# An antibody Fv against ribosomal protein uS8

The target is small ribosomal subunit protein uS8 from Neurospora crassa: MVRTSVLHDALNSINNAEKAGKRQVLIRPSSKVIIKFLQVMQKHGYIGEFEEVDDHRSGKIVVQLNGRMNKCGVISPRYNVRLAELEKWVVKLLPARQFGYVILTTSAGIMDHEEARRKHVSGKIIGFFY

The starting Fv is: VH: QVQLQESGPGLVKPSETLSLTCTVSGFMDPKYFWHWVRQAPGKGLEWLGVIGYGGRKPYNTPFTSRLTISVDTSKNQFSLKLSSVTAADTAVYYCARTYKNGIDHWGQGTLVTVSS VL: EIVLTQSPDFQSVTPKEKVTITCRASQSIYGYLHWYQQKPDQSPKLLIKHASTLQSGIPSRFSGSGSGTDFTLTINSLEAEDAATYYCQQTYGRVSTFGQGTKLEIK

Folding the sequences together gives this model.
């Protein structure tokens, strides 16, 4: 069987739930990367509140949906991206410069492309949403 | 091909709400974004805001306290409401469409006059 | 807010001549700069997108160049129908802005 990443499965669940008009979605398992990705989405108002639930295993996340997410996705492999190259990815992944965010993992944490530019850091691209 | 048509009252009293609708001839494909732009008589273009599929907005616009942009995909329409208008809001109002970069389609524009 | 400053505000030109209009951004906008033509009593029309890409249906005498903060619209061999007001627009920022416009008239 082809193994998919837990982040990919989580974002796919959000996509499907938003397409179906659902007001919440359950994500399992939980992971630190998934939580940090959700925090960036919440910061920008693309999702509502979310709560991690201890199920005595890998955990679950209940995410409140507000109908603002059009698409979210994972970039695999996680390419190294220099700041000079970041705008190429923005043009490639986002439907317009004014909408959406490219998400990176950097030495300063998981953040969107605007924060990465402000902090003058770069790292590996992990996903996007818009 | 695609056509955009503004509609709404041409005269609005000060302190009231300016309300316009843009009707899109054709499918409002999720890949497009829908803009409002205005132009005061004899002046330049002023961008007001944009809305995406499902009512998604970028960040706050300069008019966020007074401005509401909304979309009704079932009617192929998007709308502008601007509250508490003054004479400075007198302008030709354009609705517009973009894909990726640049506004590729413009409505014909409608003059809205704010006067007692 | 990203301010776009066009130069000149107004220019009277002879047909067949080359015309250059500039747009300067208050900060780098990379290539997110678009050019529009607006004739009297008409809606604007997109000429150039993303600094240098000619929009479909626009005559090849129009061209755009630049990146970062300094951008140029060029009309090679001006024609009478090119008399209009020209605007640049940036879409790099979340709040989009237009330049103040450049009016071209034909002598």
């Amino acid at each position: 069987m082809v193994r998919t990443s837990v982040l990919h499965d989580a974002l796919n669940s959000i996509n499907n739930a938003e397409k179906a008009g659902k007001r919440q979605v359950l994500i399992r398992p939980s992971s630190k990367v998934i939580i940090k990705f959700l925090q960036v989405m919440q910061k920008h108002g693309y999702i509502g509140e979310f709560e991690e639930v201890d199920d005595h295993r890998s955990g679950k996340i209940v995410v409140q949906l507000n109908g603002r997410m059009n698409k979210c996705g994972v970039i695999s492999p996680r390419y190294n991206v220099r700041l000079a190259e970041l705008e190429k990815w923005v043009v490639k992944l986002l439907p317009a410069r004014q909408f959406g965010y490219v998400i990176l993992t950097t030495s300063a944490g998981i953040m969107d492309h605007e924060e990465a530019r402000r902090k003058h850091v770069s790292g590996k691209i992990i996903g996007f949403f818009y | 091909q695609v056509q955009l048509q503004e509609s709404g009252p041409g005269l609005v009293k000060p302190s009231e709400t300016l309300s316009l609708t843009c009707t899109v001839s054709g499918f409002m494909d999720p890949k497009y974004f829908w803009h409002w732009v205005r132009q005061a008589p004899g002046k330049g273009l002023e961008w007001l805001g944009v809305i995406g599929y499902g009512g998604r907005k970028p960040y706050n616009t300069p008019f966020t306290s007074r401005l509401t942009i909304s979309v009704d995909t079932s009617k192929n329409q998007f709308s502008l409401k601007l509250s508490s208008v003054t004479a400075a809001d007198t302008a030709v109002y354009y609705c517009a469409r973009t894909y990726k970069n640049g506004i590729d389609h413009w409505g014909q524009g409608t003059l809205v006059t704010v006067s007692s | 807010e990203i301010v776009l400053t066009q130069s000149p505000d107004f220019q009277s030109v002879t047909p067949k001549e080359k015309v250059t209009i500039t747009c300067r951004a208050s900060q780098s906008i990379y290539g997110y700069l678009h050019w529009y033509q607006q004739k009297p009593d008409q809606s604007p029309k997109l000429l150039i997108k993303h600094a240098s890409t000619l929009q479909s249906g626009i005559p090849s005498r129009f061209s755009g160049s630049g990146s970062g903060t300094d951008f140029t619209l060029t009309i090679n061999s001006l024609e009478a129908e090119d008399a209009a007001t020209y605007y640049c627009q940036q879409t790099y920022g979340r709040v989009s802005t237009f330049g103040q416009g450049t009016k071209l008239e034909i002598k």

Binder residues carry H: for the heavy chain or L: for the light chain, and target residues have no prefix. Numbering is sequential along each chain.

The site centers on the target loop P95, A96, R97, Q98 and F99. Nearby, the heavy chain reaches G67 through N70, and the light chain meets the helical residues E87, V91 and R117. All structures and binding changes here are computed predictions, not measurements.

## The central loop and its flanks

H:F33 rests on P95, A96 and F99, H:R56 hydrogen-bonds to the backbone of G67, R68 and M69, and L:Y32 bonds to E87 while touching V91 and R97. Is a variant with H:F33I, H:R56D and L:Y32V at least as good as the start?

No, it is predicted to fall short, and it has no reliable pose. Lost hydrogen bonds may contribute, but the three mutations cannot be separated. The start remains the parent, the best design so far.

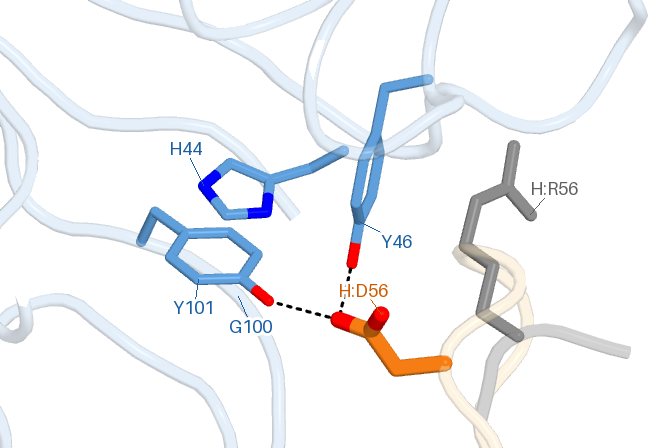
H:R56D near H44, Y46, G100 and Y101, with the parent overlaid on the variant's pose, the old side chain gray, the new one orange and target residues blue. In every panel, a dashed line is a polar contact in that particular model; the text goes by what most predictions agree on, which may be fewer bonds.

In CDR-H2, H:K57 only grazes Y46, R68 and F99. Does H:K57T lose affinity?

No, predicted affinity is preserved, and the parent stays. The threonine makes no lasting contact, which suggests that the lysine adds little. Nearby, H:Y53 and H:G54 pick up N70, while H:R56 gains a bond to the H44 backbone and stops packing against R68.

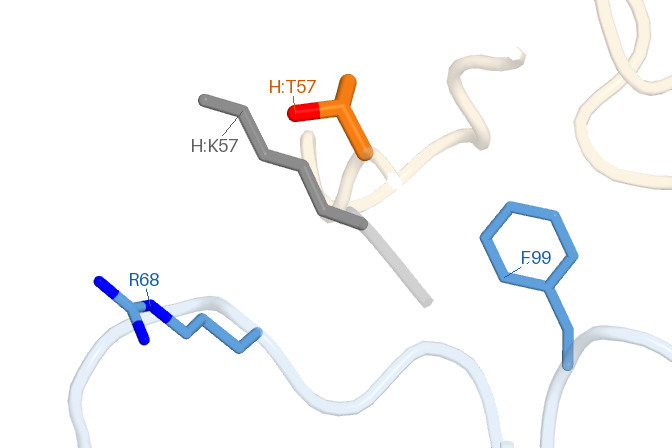
H:K57T beside R68 and F99.

H:V50 in CDR-H2 lies against F99, and L:S96 in CDR-L3 brushes Q98. Can I order H:V50L with L:S96N without worrying about binding?

No, predicted binding drops, and the complex becomes uncertain. Both side chains grow, so crowding is plausible, though either mutation could be responsible.

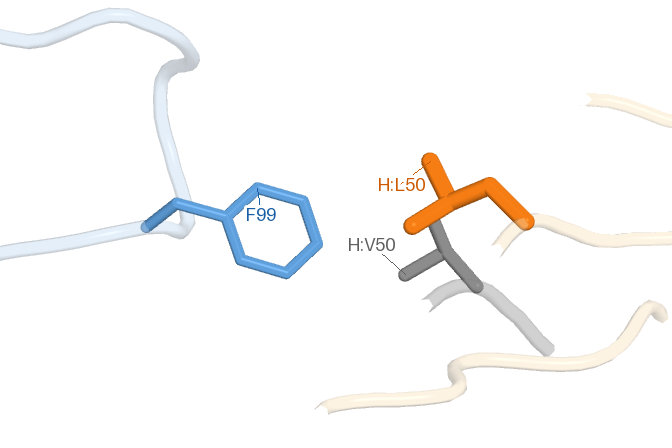
H:V50L beside F99.

In CDR-H1, H:M28 has no stable contact, whereas H:F33 covers P95, A96 and F99. Can H:M28I with H:F33A be regarded as beneficial?

No, the pair is predicted to be inconsequential and is not carried forward. Alanine keeps only F99. The pose shifts, H:R56 loses its packing against R68, and H:Y53 settles onto P95, F99 and Y130. One aromatic ring may be compensating for the loss of another.

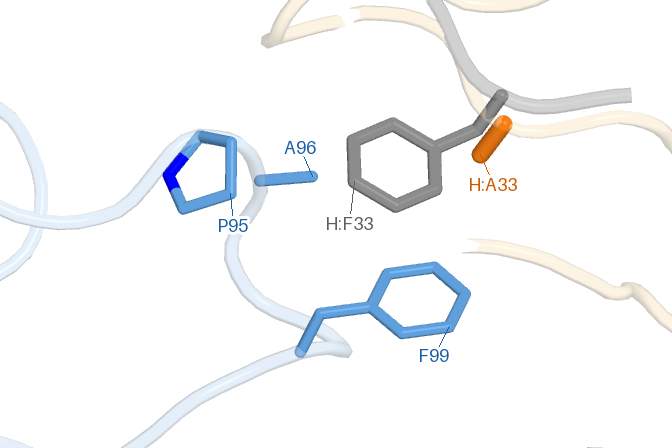
H:F33A with P95, A96 and F99.

H:I51 in CDR-H2 hardly reaches F99, while L:Y32 in CDR-L1 bonds to E87 and lies against V91 and R97. Would you keep or drop a variant with H:I51G and L:Y32Q?

Drop it, since modelled binding suffers and no dependable pose emerges. Glutamine lacks the broad face of tyrosine, and glycine may loosen CDR-H2, but neither effect is isolated.

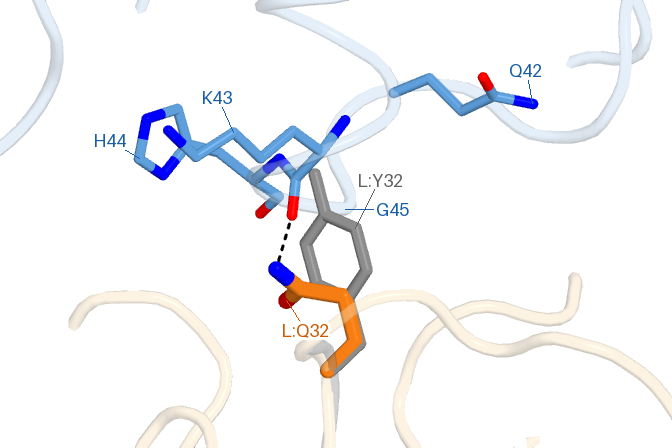
L:Y32Q near Q42, K43, H44 and G45, with the parent overlaid on the variant's pose.

## The arginines of CDR-H2 and CDR-L3

H:R56 bonds to the backbone from G67 to M69 and packs along R68, M69 and N70. I need a binder at least as good as the parent. Does H:R56Y clear that bar?

No, it falls short in the prediction, and its placement is unreliable. Arginine can donate hydrogen bonds to several backbone carbonyls at once, which tyrosine's single hydroxyl probably cannot replace.

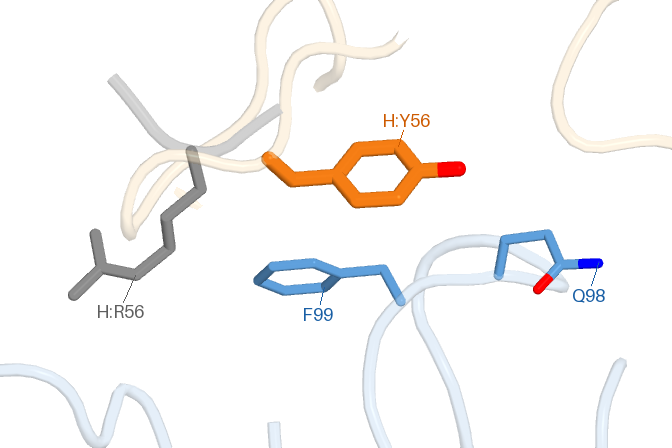
H:R56Y near Q98 and F99, with the parent overlaid on the variant's pose.

L:R94 forms a salt bridge with E114, and its backbone bonds to Q98. Does L:R94V lose affinity?

Yes, computed affinity falls, and the new contacts are too uncertain to read. Valine cannot form the salt bridge, which may matter in this parent.

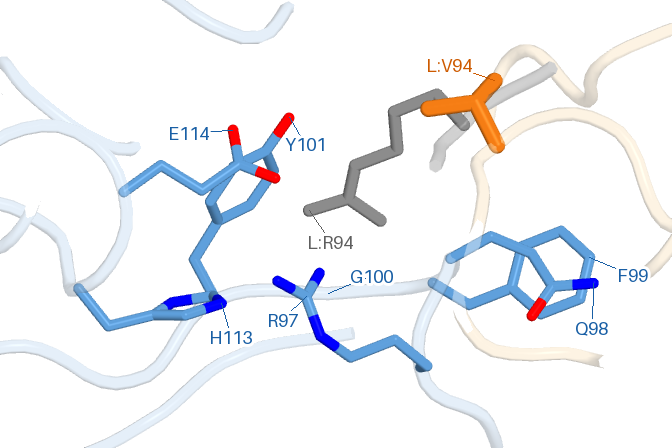
L:R94V with R97 through Y101, H113 and E114.

## Around F99 and N70

H:F33 covers P95, A96 and F99. In CDR-H2, H:G52 skims F99 and H:P58 leans on it. Can I order H:F33V, H:G52E and H:P58E together without worrying about binding?

Yes, binding is predicted to improve greatly, and this variant becomes the parent. H:V33 keeps all three contacts, both glutamates pack against F99, and H:E52 hydrogen-bonds to N70. Elsewhere, H:P30 reaches N70, and H:R56 bonds to the G45 backbone while approaching the like-charged R68. L:R94 loses its bond to Q98.

Glutamate may suit this spot because its methylenes can lie on a ring while its tip accepts hydrogen bonds. Still, the credit belongs to the three mutations jointly.

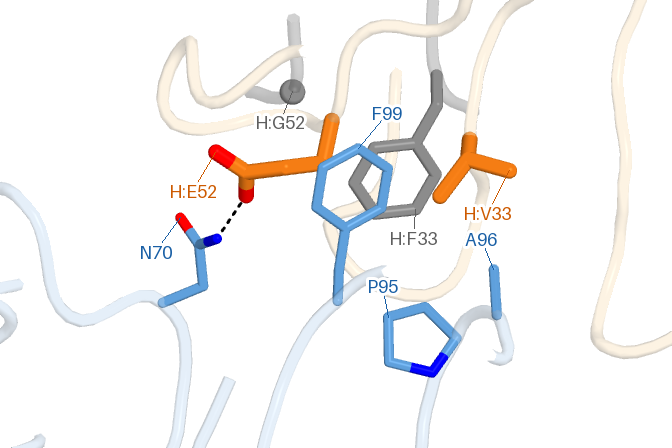
H:F33V and H:G52E with N70, P95, A96 and F99.

## CDR-L3 beside Q98

L:G93 makes only glancing contact with Q98. Is L:G93T beneficial for engaging the target?

No, it makes no real predicted difference, so the parent stays. Threonine hardly reaches Q98 either, although H:N101 in CDR-H3 now touches V91.

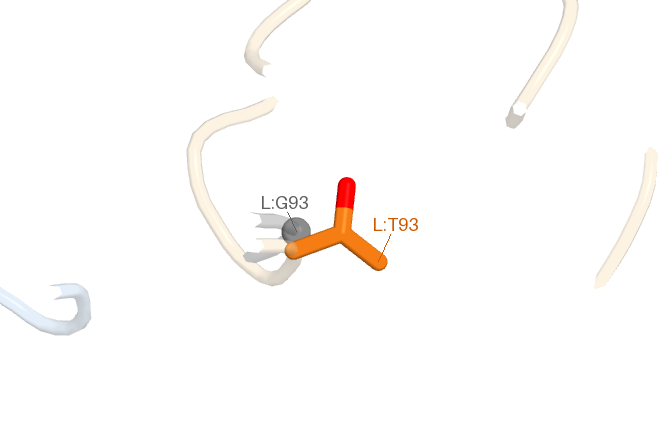
L:G93T, with no target residue close enough to draw.

L:G93Y puts a large ring at that same position on the fringe of Q98. Would you keep it or drop it?

Either would do, since modelled binding barely shifts, and the parent keeps glycine. Tyrosine still only brushes Q98, while H:K100 picks up K92 and H:N101 picks up V91. Side chains at L:93 probably lie outside the working interface.

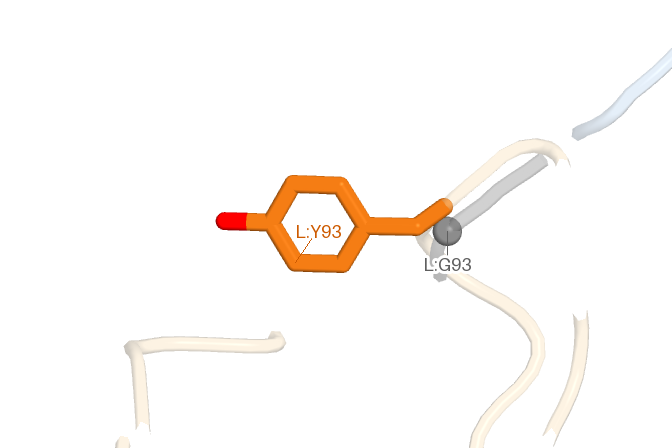
L:G93Y, with no target residue near enough to show.

In the present parent, L:R94 merely grazes Q98. Does L:R94T at least equal that parent?

Yes, it is predicted to match it, though it does not replace it. Threonine also grazes Q98. H:E58 gains contact with Q98, the L:Y92 backbone bonds to R97, and H:R56 trades its G45 bond and R68 packing for a bond to Y46.

The contrast with L:R94V may arise because this parent has no E114 salt bridge to lose. Both the parent and the substitute differ, however, so that reading is tentative.

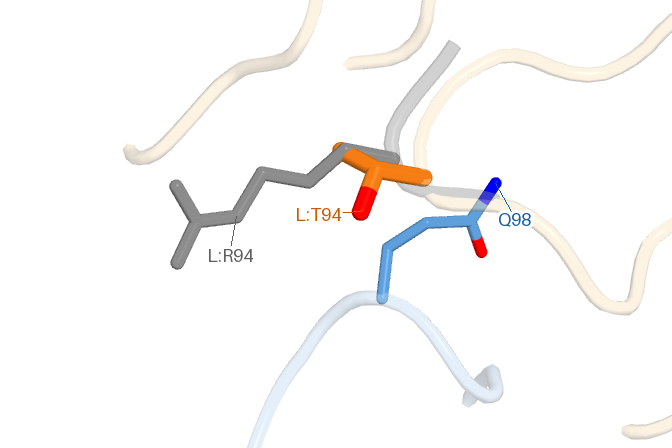
L:R94T beside Q98.

## CDR-H2 and CDR-H3

H:V50 offers F99 a small nonpolar surface. Does H:V50R cost affinity?

Yes, the predicted loss is large, and no trustworthy pose remains. A long, charged side chain probably fits poorly here. Tight space would also agree with the earlier variant containing H:V50L.

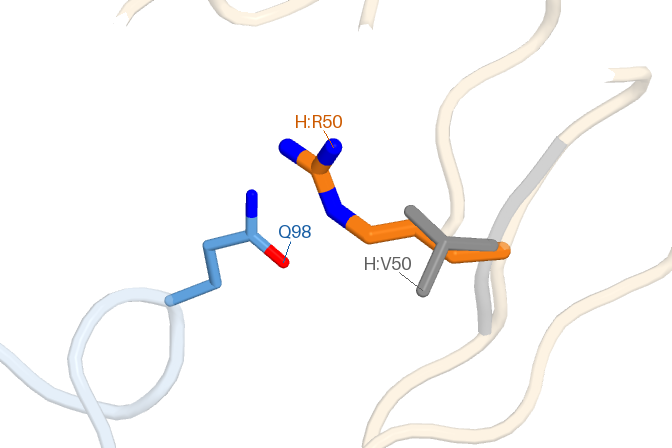
H:V50R near Q98, with the parent overlaid on the variant's pose.

H:G54 scarcely touches N70. Can I order H:G54S without fear of losing binding?

Yes, binding is expected to improve, and this variant becomes the parent. Serine packs against R68 and hydrogen-bonds to N70. A small polar side chain seems to span a gap that glycine leaves open.

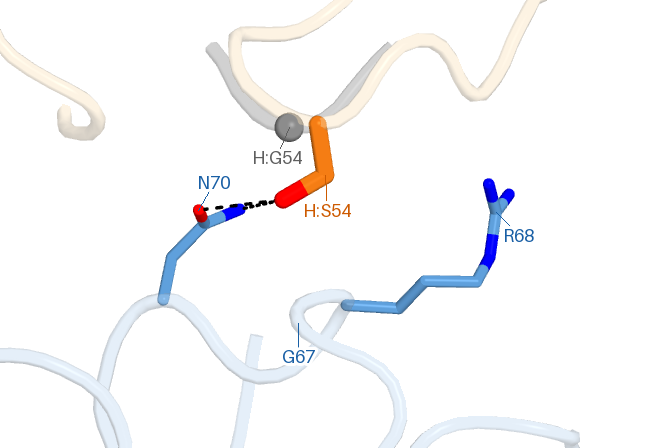
H:G54S with G67, R68 and N70.

H:Y53 rests on N70, and H:N101 on V91. Can H:Y53S with H:N101L be regarded as beneficial?

Yes, the prediction is slightly better, and both are carried forward. H:S53 only skims N70, while H:L101 keeps the V91 contact. Leucine may be the better partner for a nonpolar valine, but the contacts do not clearly explain the gain, and neither mutation is tested alone.

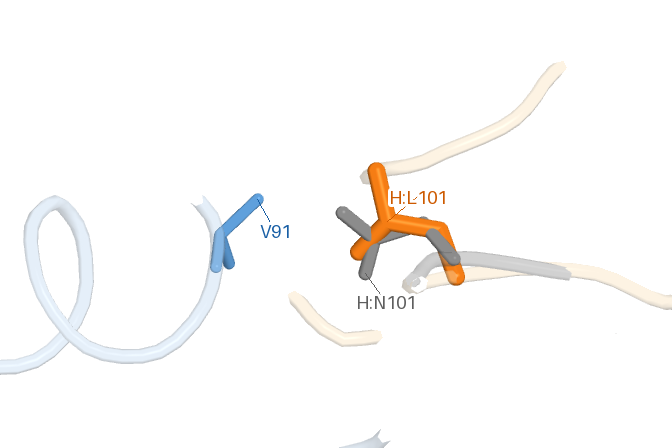
H:N101L beside V91.

## The whole interface

The best design overall is: VH: QVQLQESGPGLVKPSETLSLTCTVSGFMDPKYVWHWVRQAPGKGLEWLGVIESSGRKEYNTPFTSRLTISVDTSKNQFSLKLSSVTAADTAVYYCARTYKLGIDHWGQGTLVTVSS VL: EIVLTQSPDFQSVTPKEKVTITCRASQSIYGYLHWYQQKPDQSPKLLIKHASTLQSGIPSRFSGSGSGTDFTLTINSLEAEDAATYYCQQTYGRVSTFGQGTKLEIK

It carries H:F33V, H:G52E, H:Y53S, H:G54S, H:P58E and H:N101L, with the light chain unchanged. Its interface is modelled with confidence, and its predicted binding is far better than that of the start.

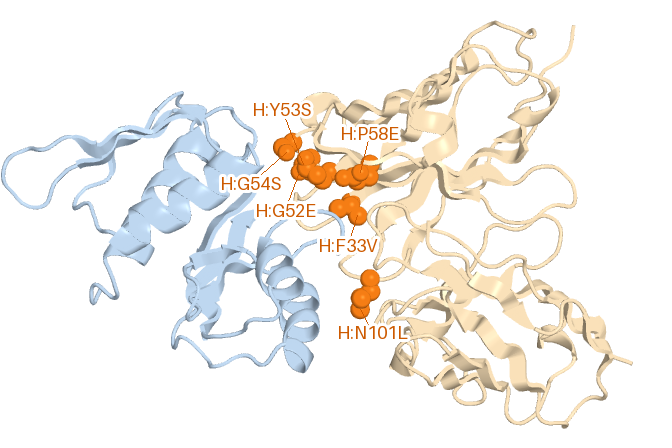
The final complex, with the target pale blue, the binder pale orange and side chains that differ from the start as orange spheres.

At the central loop, the predictions favor surrounding F99 with compact nonpolar side chains at H:33 and H:50 and glutamates at H:52 and H:58, although the choices at H:33, H:52 and H:58 are supported only as a set. On the heavy-chain flank they favor hydrogen bonding, with H:E52 reaching N70, H:R56 holding the G45 and R68 backbone, and a small polar residue at H:54. That serine still packs against R68 in the final model, though its N70 bond is no longer seen.

Across the site, H:K100 bonds to the backbone of V91, K92, L94 and P95, and nonpolar H:L101 meets V91. The tyrosines L:Y30, L:Y32 and L:Y92 cover E87, V91, R97 and R117 between them, but none is tested alone.

The predictions argue against arginine, and possibly any added bulk, at H:50, and against giving up H:R56. Both variants that replace L:Y32 also fare worse, though each has other mutations. The substitutions tried at H:57 and L:93 change little, while L:R94 seems worth keeping wherever it pairs with E114.